# Fitting a helical minibinder to an Aeromonas Zot-domain protein

A surface that mixes greasy and charged groups asks two things of a binder: cover the hydrocarbon, and avoid stranding a charge without water or a partner. The target here, a zonular occludens toxin domain-containing protein from Aeromonas, posed that problem. Its nonpolar L36, F38, V51 and P63 shared a site with acidic D43, E53, D61 and E64 and basic R25 and K31.

The structures were all predicted, and each edit's effect was inferred from a computed assessment of the interface, not measured.

Target sequence: MITLITGTPGSGKTLRCVEMLADLRNSDDPKTRSRLIFSNIIDLAPEIGAVAEFDPLRWMDLPEGSLIVVDEFQDFWPSRPSGSKRPESVAALNTHRHRGIDFVLLTQHPGLVDQDIRALVGRHLHAYRPRAQEHSVWYEWSYCETACQPKLKPIPEKKSSTKIFLLCINPQ

Starting binder, 70 residues: GDKAAIEKELKKIVSLINKLPKKGSKAIKKEIKKRLKELEKTVDKKLKNDKEKKKFKGMIQNLDEFIEAQ

The predicted pose of the binder on its target:
């Protein structure tokens, strides 16, 4: 699984990622709880027990079954010109599922990152913080949504309409 | 410095973990456990900053739990 987390600074994207890692460490299953995590998040709580000493561009050298967390991941995989050669680190991503390797990738906006990675995203979480609010509104898609906003399209019909309501998750 | 030496040893331990599926794991697992124990002593003795100590000890504890679960 490649999970993309987007949002502006202060939106709570890092906090959301840390919550996901803490949930993993609190699992009842010893193999899940002890899963290797490699992360470049600065000042990550020691209790998460993530290994900070790794090169994201060499993720394919990391152990099978690892969870790889890359903050500011556009620094490693920026957007590329159409038709350009894929770096080895991008080309290898087609094999990550067979190796049991999952990613959590954090950036401000999907437009900053490699287009082949965007195509492989299986979960996109976006934090939007309304002005002067203490809370963030969270959106989720099963693909990379480059608009970073819900597509509330009116149902073309005359008898009823369905509204999609997103649940507000308070960032802690 | 001492921090760089600790980081280098962590990279070596990760490299040994990559060998577990391929080589039959008992001797490699024992070597990893030994290196983890020595690394924890080095962290306790050589690092002066408590925040850095906690960070590296957290990494070592998770690696140890991972090896025990294998």

The binder met the target with helices 1 and 3. On helix 1, V14 and I17 covered nonpolar target residues, while N18 hydrogen-bonded to the backbone of target D61. On helix 3, M59 and F66 made hydrophobic contacts, K51 paired with target D43, and N62 hydrogen-bonded to target R25. Below, residues belong to the binder unless marked as the target's.

## Round 1: L63→K and E65→D

L63→K with E65→D was computed to be strongly unfavorable, and the starting design stayed. On helix 3, L63 had grazed target L36, and E65 had grazed target S34. The variant could not be placed reliably. Lysine may have brought charge too near a greasy patch, and aspartate suits helices poorly, but either edit could have been responsible.

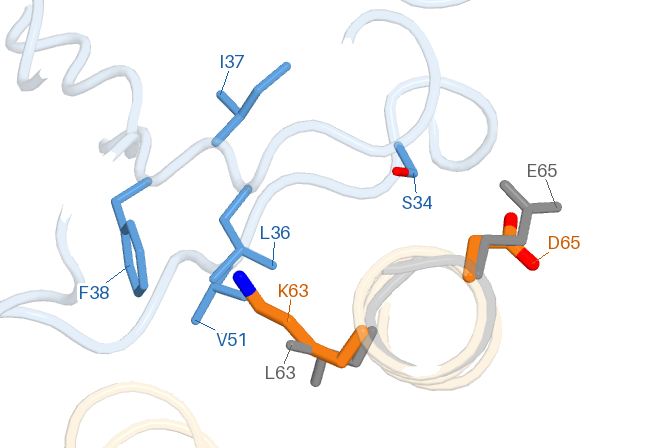
L63→K and E65→D laid onto the earlier pose near target S34, L36, F38 and V51, with old side chains gray, new ones orange and target residues blue. Throughout, dashed lines are the polar contacts of just the one model drawn; the description keeps to bonds found in a majority of the models.

## Round 2: N18→F and F66→Y

Pairing N18→F with F66→Y gave a far poorer predicted binder than the start. N18 had rested against target P63 while bonding to the target's D61 backbone, and F66 had covered target L36. Phenylalanine cannot make that side-chain hydrogen bond, and tyrosine adds a hydroxyl to a nonpolar contact. With no dependable pose, it was unclear which mattered.

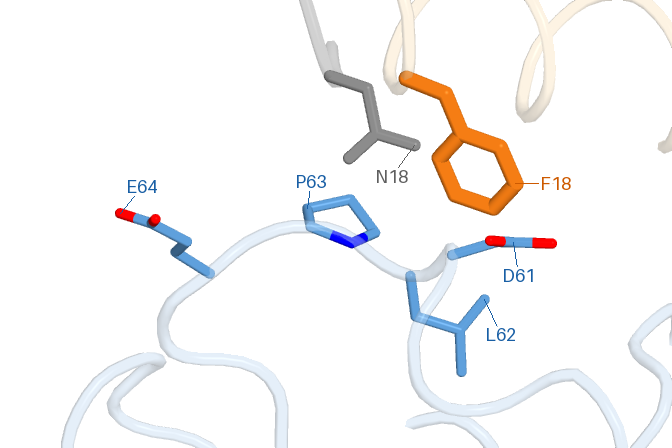
N18→F beside target D61, L62, P63 and E64.

## Round 3: V14→I and M59→I

Predicted binding improved with V14→I and M59→I, and both were carried forward. On helix 1, I14 kept valine's contacts with target F38 and P63 and also reached target V51. On helix 3, M59 had lain against target V51 and A52, whereas I59 settled over target G49, A50 and V51. An extra carbon at 14 and a less flexible side chain at 59 plausibly fitted this nonpolar patch more snugly.

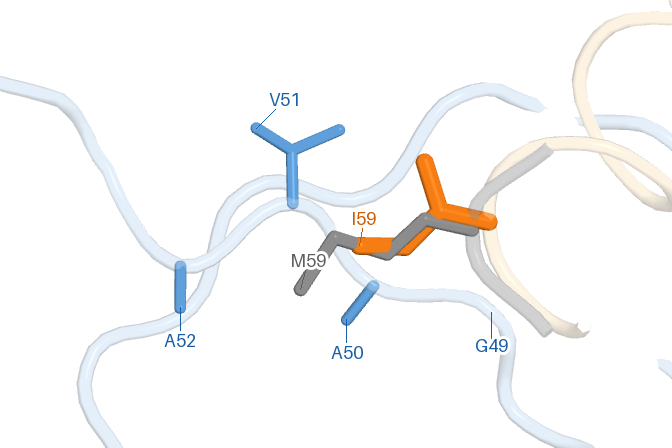
M59→I beside target G49, A50, V51 and A52.

## Round 4: F66→V and A69→E

F66→V plus A69→E scored far below the best design so far and was dropped. Near the end of helix 3, F66 had covered target L36, and A69 had nestled against target P30 and K31. No credible arrangement emerged for the variant. Valine may have been too short to replace the ring, or glutamate too large for alanine's space, despite the target lysine nearby.

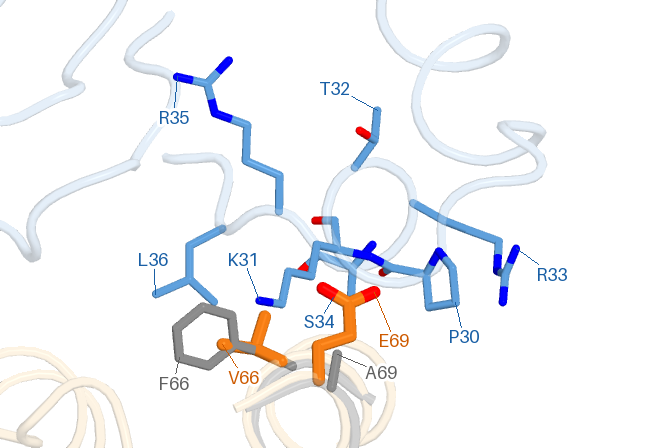
F66→V and A69→E laid onto the earlier pose near target P30, K31, S34 and L36.

## Round 5: I14→L and L63→F

With I14→L and L63→F, predicted binding was essentially unchanged, and neither edit was kept. L14 still met target F38 and P63 but lost target V51. F63 lay against both target L36 and V51, where leucine had only brushed L36. The changes may have offset each other, or this patch may simply accept several hydrophobic shapes.

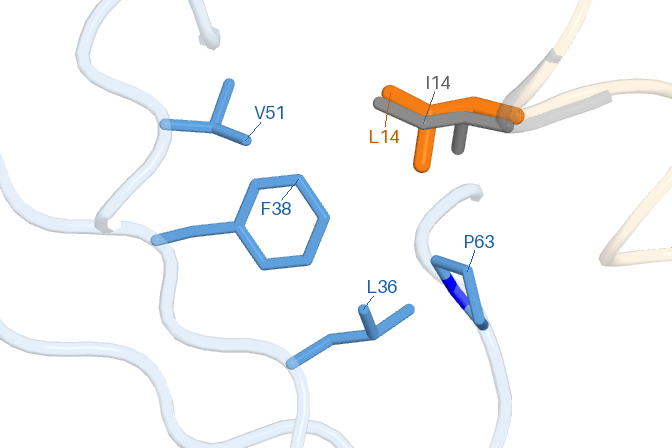
I14→L among target L36, F38, V51 and P63.

## Round 6: K54→G and E65→K

The calculation strongly disfavored K54→G with E65→K, so the round 3 design stood. K54 had leaned on target P46, a contact glycine could not maintain. K65 lost glutamate's light touch on target S34, and I14 slipped away from target V51. Glycine both removes a side chain and tends to loosen a helix, which could explain the drop, though the charge reversal at 65 may have contributed.

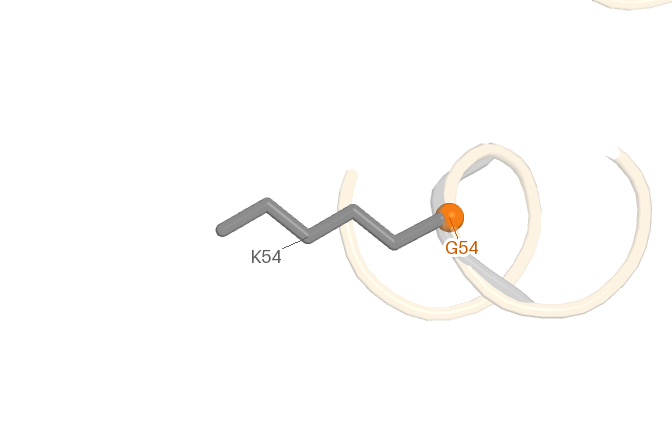
K54→G with the old binder laid onto the new pose, where no target residue is close enough to be drawn.

## Round 7: K11→H and N18→I

Two helix 1 edits, K11→H and N18→I, sharply reduced predicted binding and were discarded. K11, salt-bridged to target E53 at the start, only skimmed it in the best design so far. N18 still bonded to the target's D61 backbone. Histidine is shorter than lysine and mostly neutral, while isoleucine branches close to the backbone and has no polar group. The variant's placement was too uncertain to distinguish these effects.

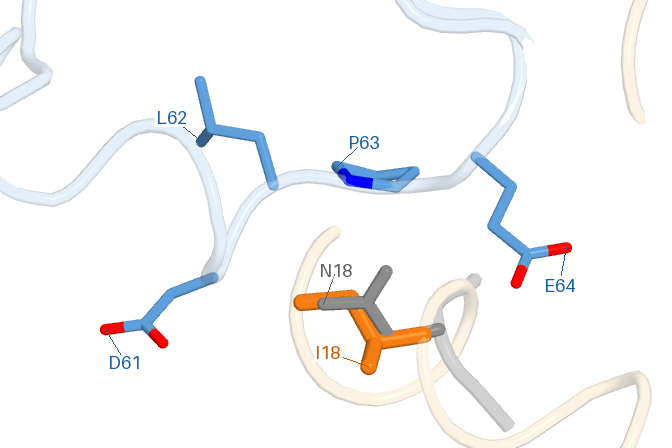
N18→I beside target D61, L62, P63 and E64.

## Round 8: P21→V and K55→R

P21→V together with K55→R made a better predicted binder, which became the best design so far. On helix 1, V21 reached target E64, where proline had made no lasting contact. On helix 3, K55 had only grazed target P46 and A52, but R55 formed a salt bridge with target E53. Arginine's broad guanidinium group suits a carboxylate, though valine may share the credit. F56 also gained target E53 and F66 gained target S34, while I17 left target L36.

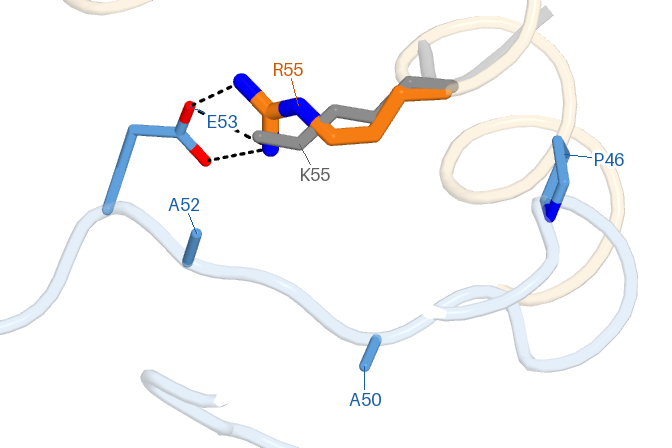
K55→R near target P46, A50, A52 and E53.

## Round 9: R55→K and G58→P

R55→K with G58→P was computed to be unfavorable, leaving the round 8 design in place. The salt bridge from 55 to target E53 disappeared. P58 pressed against target P46 and E47, where glycine had lightly touched target P46 and G49. Three other contacts went too: K51 with target D43, K54 with target P46, and F56 with target E53. That spread suggested proline had disturbed helix 3, on top of any cost of losing arginine.

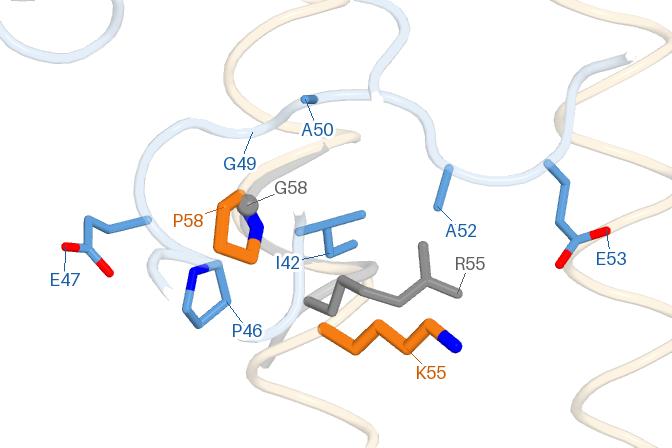
R55→K and G58→P near target P46, E47, G49 and E53.

## Round 10: N18→Y and K54→N

N18→Y and K54→N scored level with the best design so far and were not adopted. Y18 gave up the backbone hydrogen bond but spread across target D61, L62 and P63. N54 preserved the contact with target P46. Meanwhile K11 met target E53, and K22 formed a salt bridge with target E64. Neither the hydrogen bond at 18 nor the charge at 54 therefore seemed indispensable, although the new contacts may have compensated.

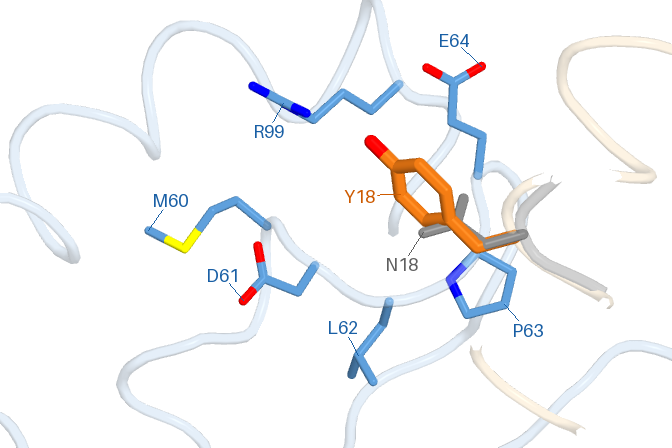
N18→Y near target D61, L62, P63 and E64.

## Round 11: I14→V and N62→R

Combining I14→V with N62→R made no real difference to predicted binding, so neither was retained. V14 touched target F38 and P63, just as I14 had. N62 had hydrogen-bonded to target R25 and the target's S34 backbone. R62 instead bonded to the backbone of target E47 and lay against target G49 and R25, putting two positive charges close together. The new contacts may have balanced that repulsion. Elsewhere, K11 gained target E53 and A69 lost target K31.

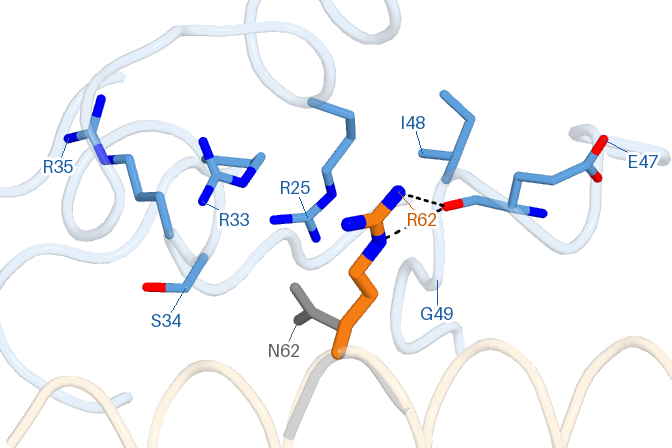
N62→R near target R25, S34, E47 and G49.

## Round 12: R55→H and N62→S

The calculation was indifferent to R55→H with N62→S, and the best design so far stayed. H55 replaced the salt bridge to target E53 with a hydrogen bond. S62 traded asparagine's bonds for one to the backbone of target G49. L10 picked up target E53, while F66 lost target S34 and A69 lost target K31. Both edited positions kept a polar partner, which perhaps sufficed.

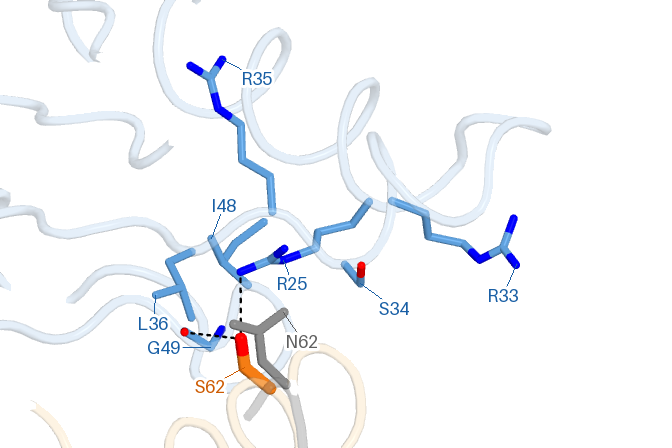
N62→S near target R25, S34 and G49.

## Round 13: E65→Y and F66→Y

E65→Y and F66→Y left predicted binding about where it was and were not carried forward. Y65 brushed target S34 as lightly as glutamate had, and Y66 kept phenylalanine's contacts with target S34 and L36. The ring at 66 apparently tolerated a hydroxyl. That cast suspicion on N18→F in round 2, though the surrounding sequence had since changed.

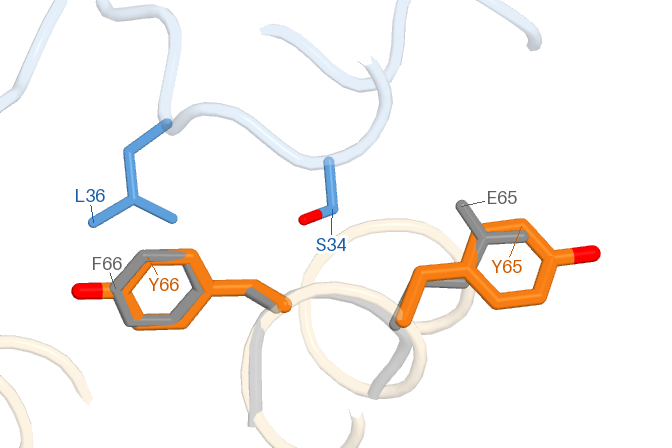
E65→Y and F66→Y beside target S34 and L36.

## Round 14: V21→L and K51→D

A variant carrying V21→L and K51→D was about as good a predicted binder as the best design so far, and did not replace it. The contact at 21 moved from target E64 to target P63. Aspartate at 51 lost lysine's salt bridge with target D43. That bridge may have been worth little, or leucine's hydrophobic contact may have made up for it.

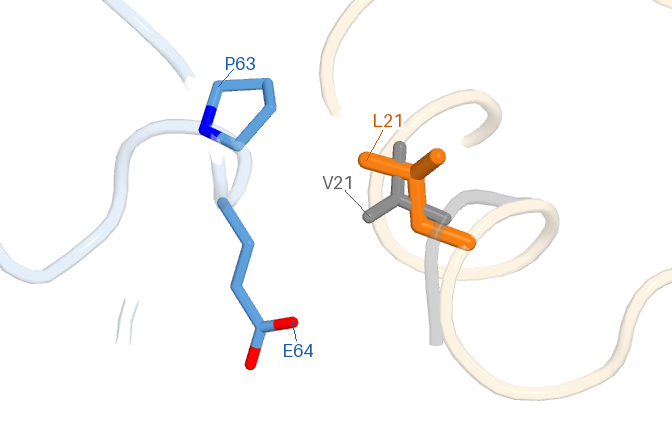
V21→L beside target P63 and E64.

## Round 15: I17→W and N18→F

I17→W with N18→F was heavily disfavored by the calculation and was set aside. Both original residues had rested against target P63, and the variant had no trustworthy pose. Two adjacent rings may have crowded that spot. Size at 18 alone seemed an insufficient explanation, since tyrosine had fitted there, and the contacts did not reveal why both F18 variants fared so much worse.

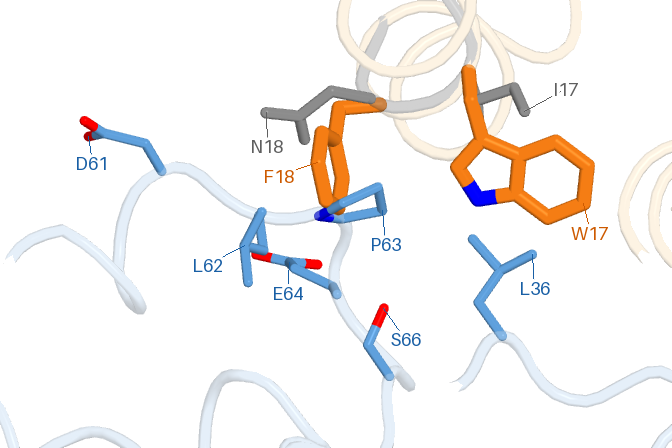
I17→W and N18→F laid onto the earlier pose near target L36, D61, P63 and E64.

## What this target wants

The best design overall came from round 8 and carried V14→I, P21→V, K55→R and M59→I. It was a far better predicted binder than the start, with a confidently modelled interface.

Final binder: GDKAAIEKELKKIISLINKLVKKGSKAIKKEIKKRLKELEKTVDKKLKNDKEKKRFKGIIQNLDEFIEAQ

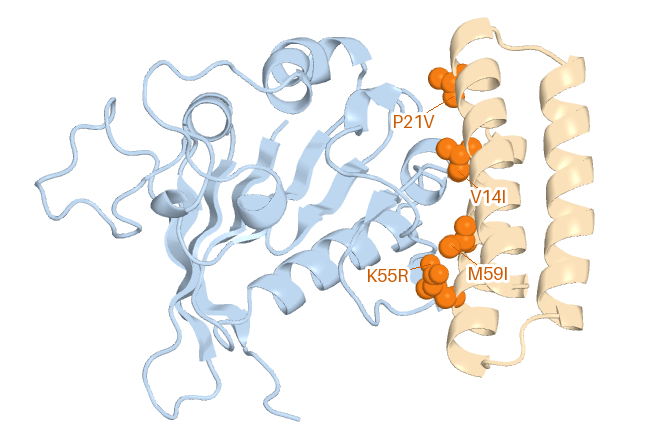
The whole final complex, with the target pale blue, the binder pale orange and side chains that differ from the start as orange spheres.

Because edits came in pairs, single-position preferences remain inferences. The predictions favor a hydrophobic center: I14 and I17 against target P63, with I14 also on target F38, I59 over target A50 and V51, and an aromatic ring at 66 on target L36. Valine or leucine also served at 14, and both suited 21.

Around that center, they favor polar side chains with partners. Arginine at 55 engaged target E53, and histidine was tolerated. Position 62 accepted asparagine, serine or arginine, each finding a hydrogen bond. Asparagine or tyrosine fitted at 18, and lysine or asparagine at 54 covered target P46. The salt bridge from K51 to target D43 appeared negotiable.

The predictions argue for caution with glycine at 54, proline at 58, lysine at 63, valine at 66, glutamate at 69, tryptophan at 17, and phenylalanine or isoleucine at 18. Histidine at 11 and aspartate or lysine at 65 also appeared only in poorer predicted binders, though any of these may have suffered for its companion edit.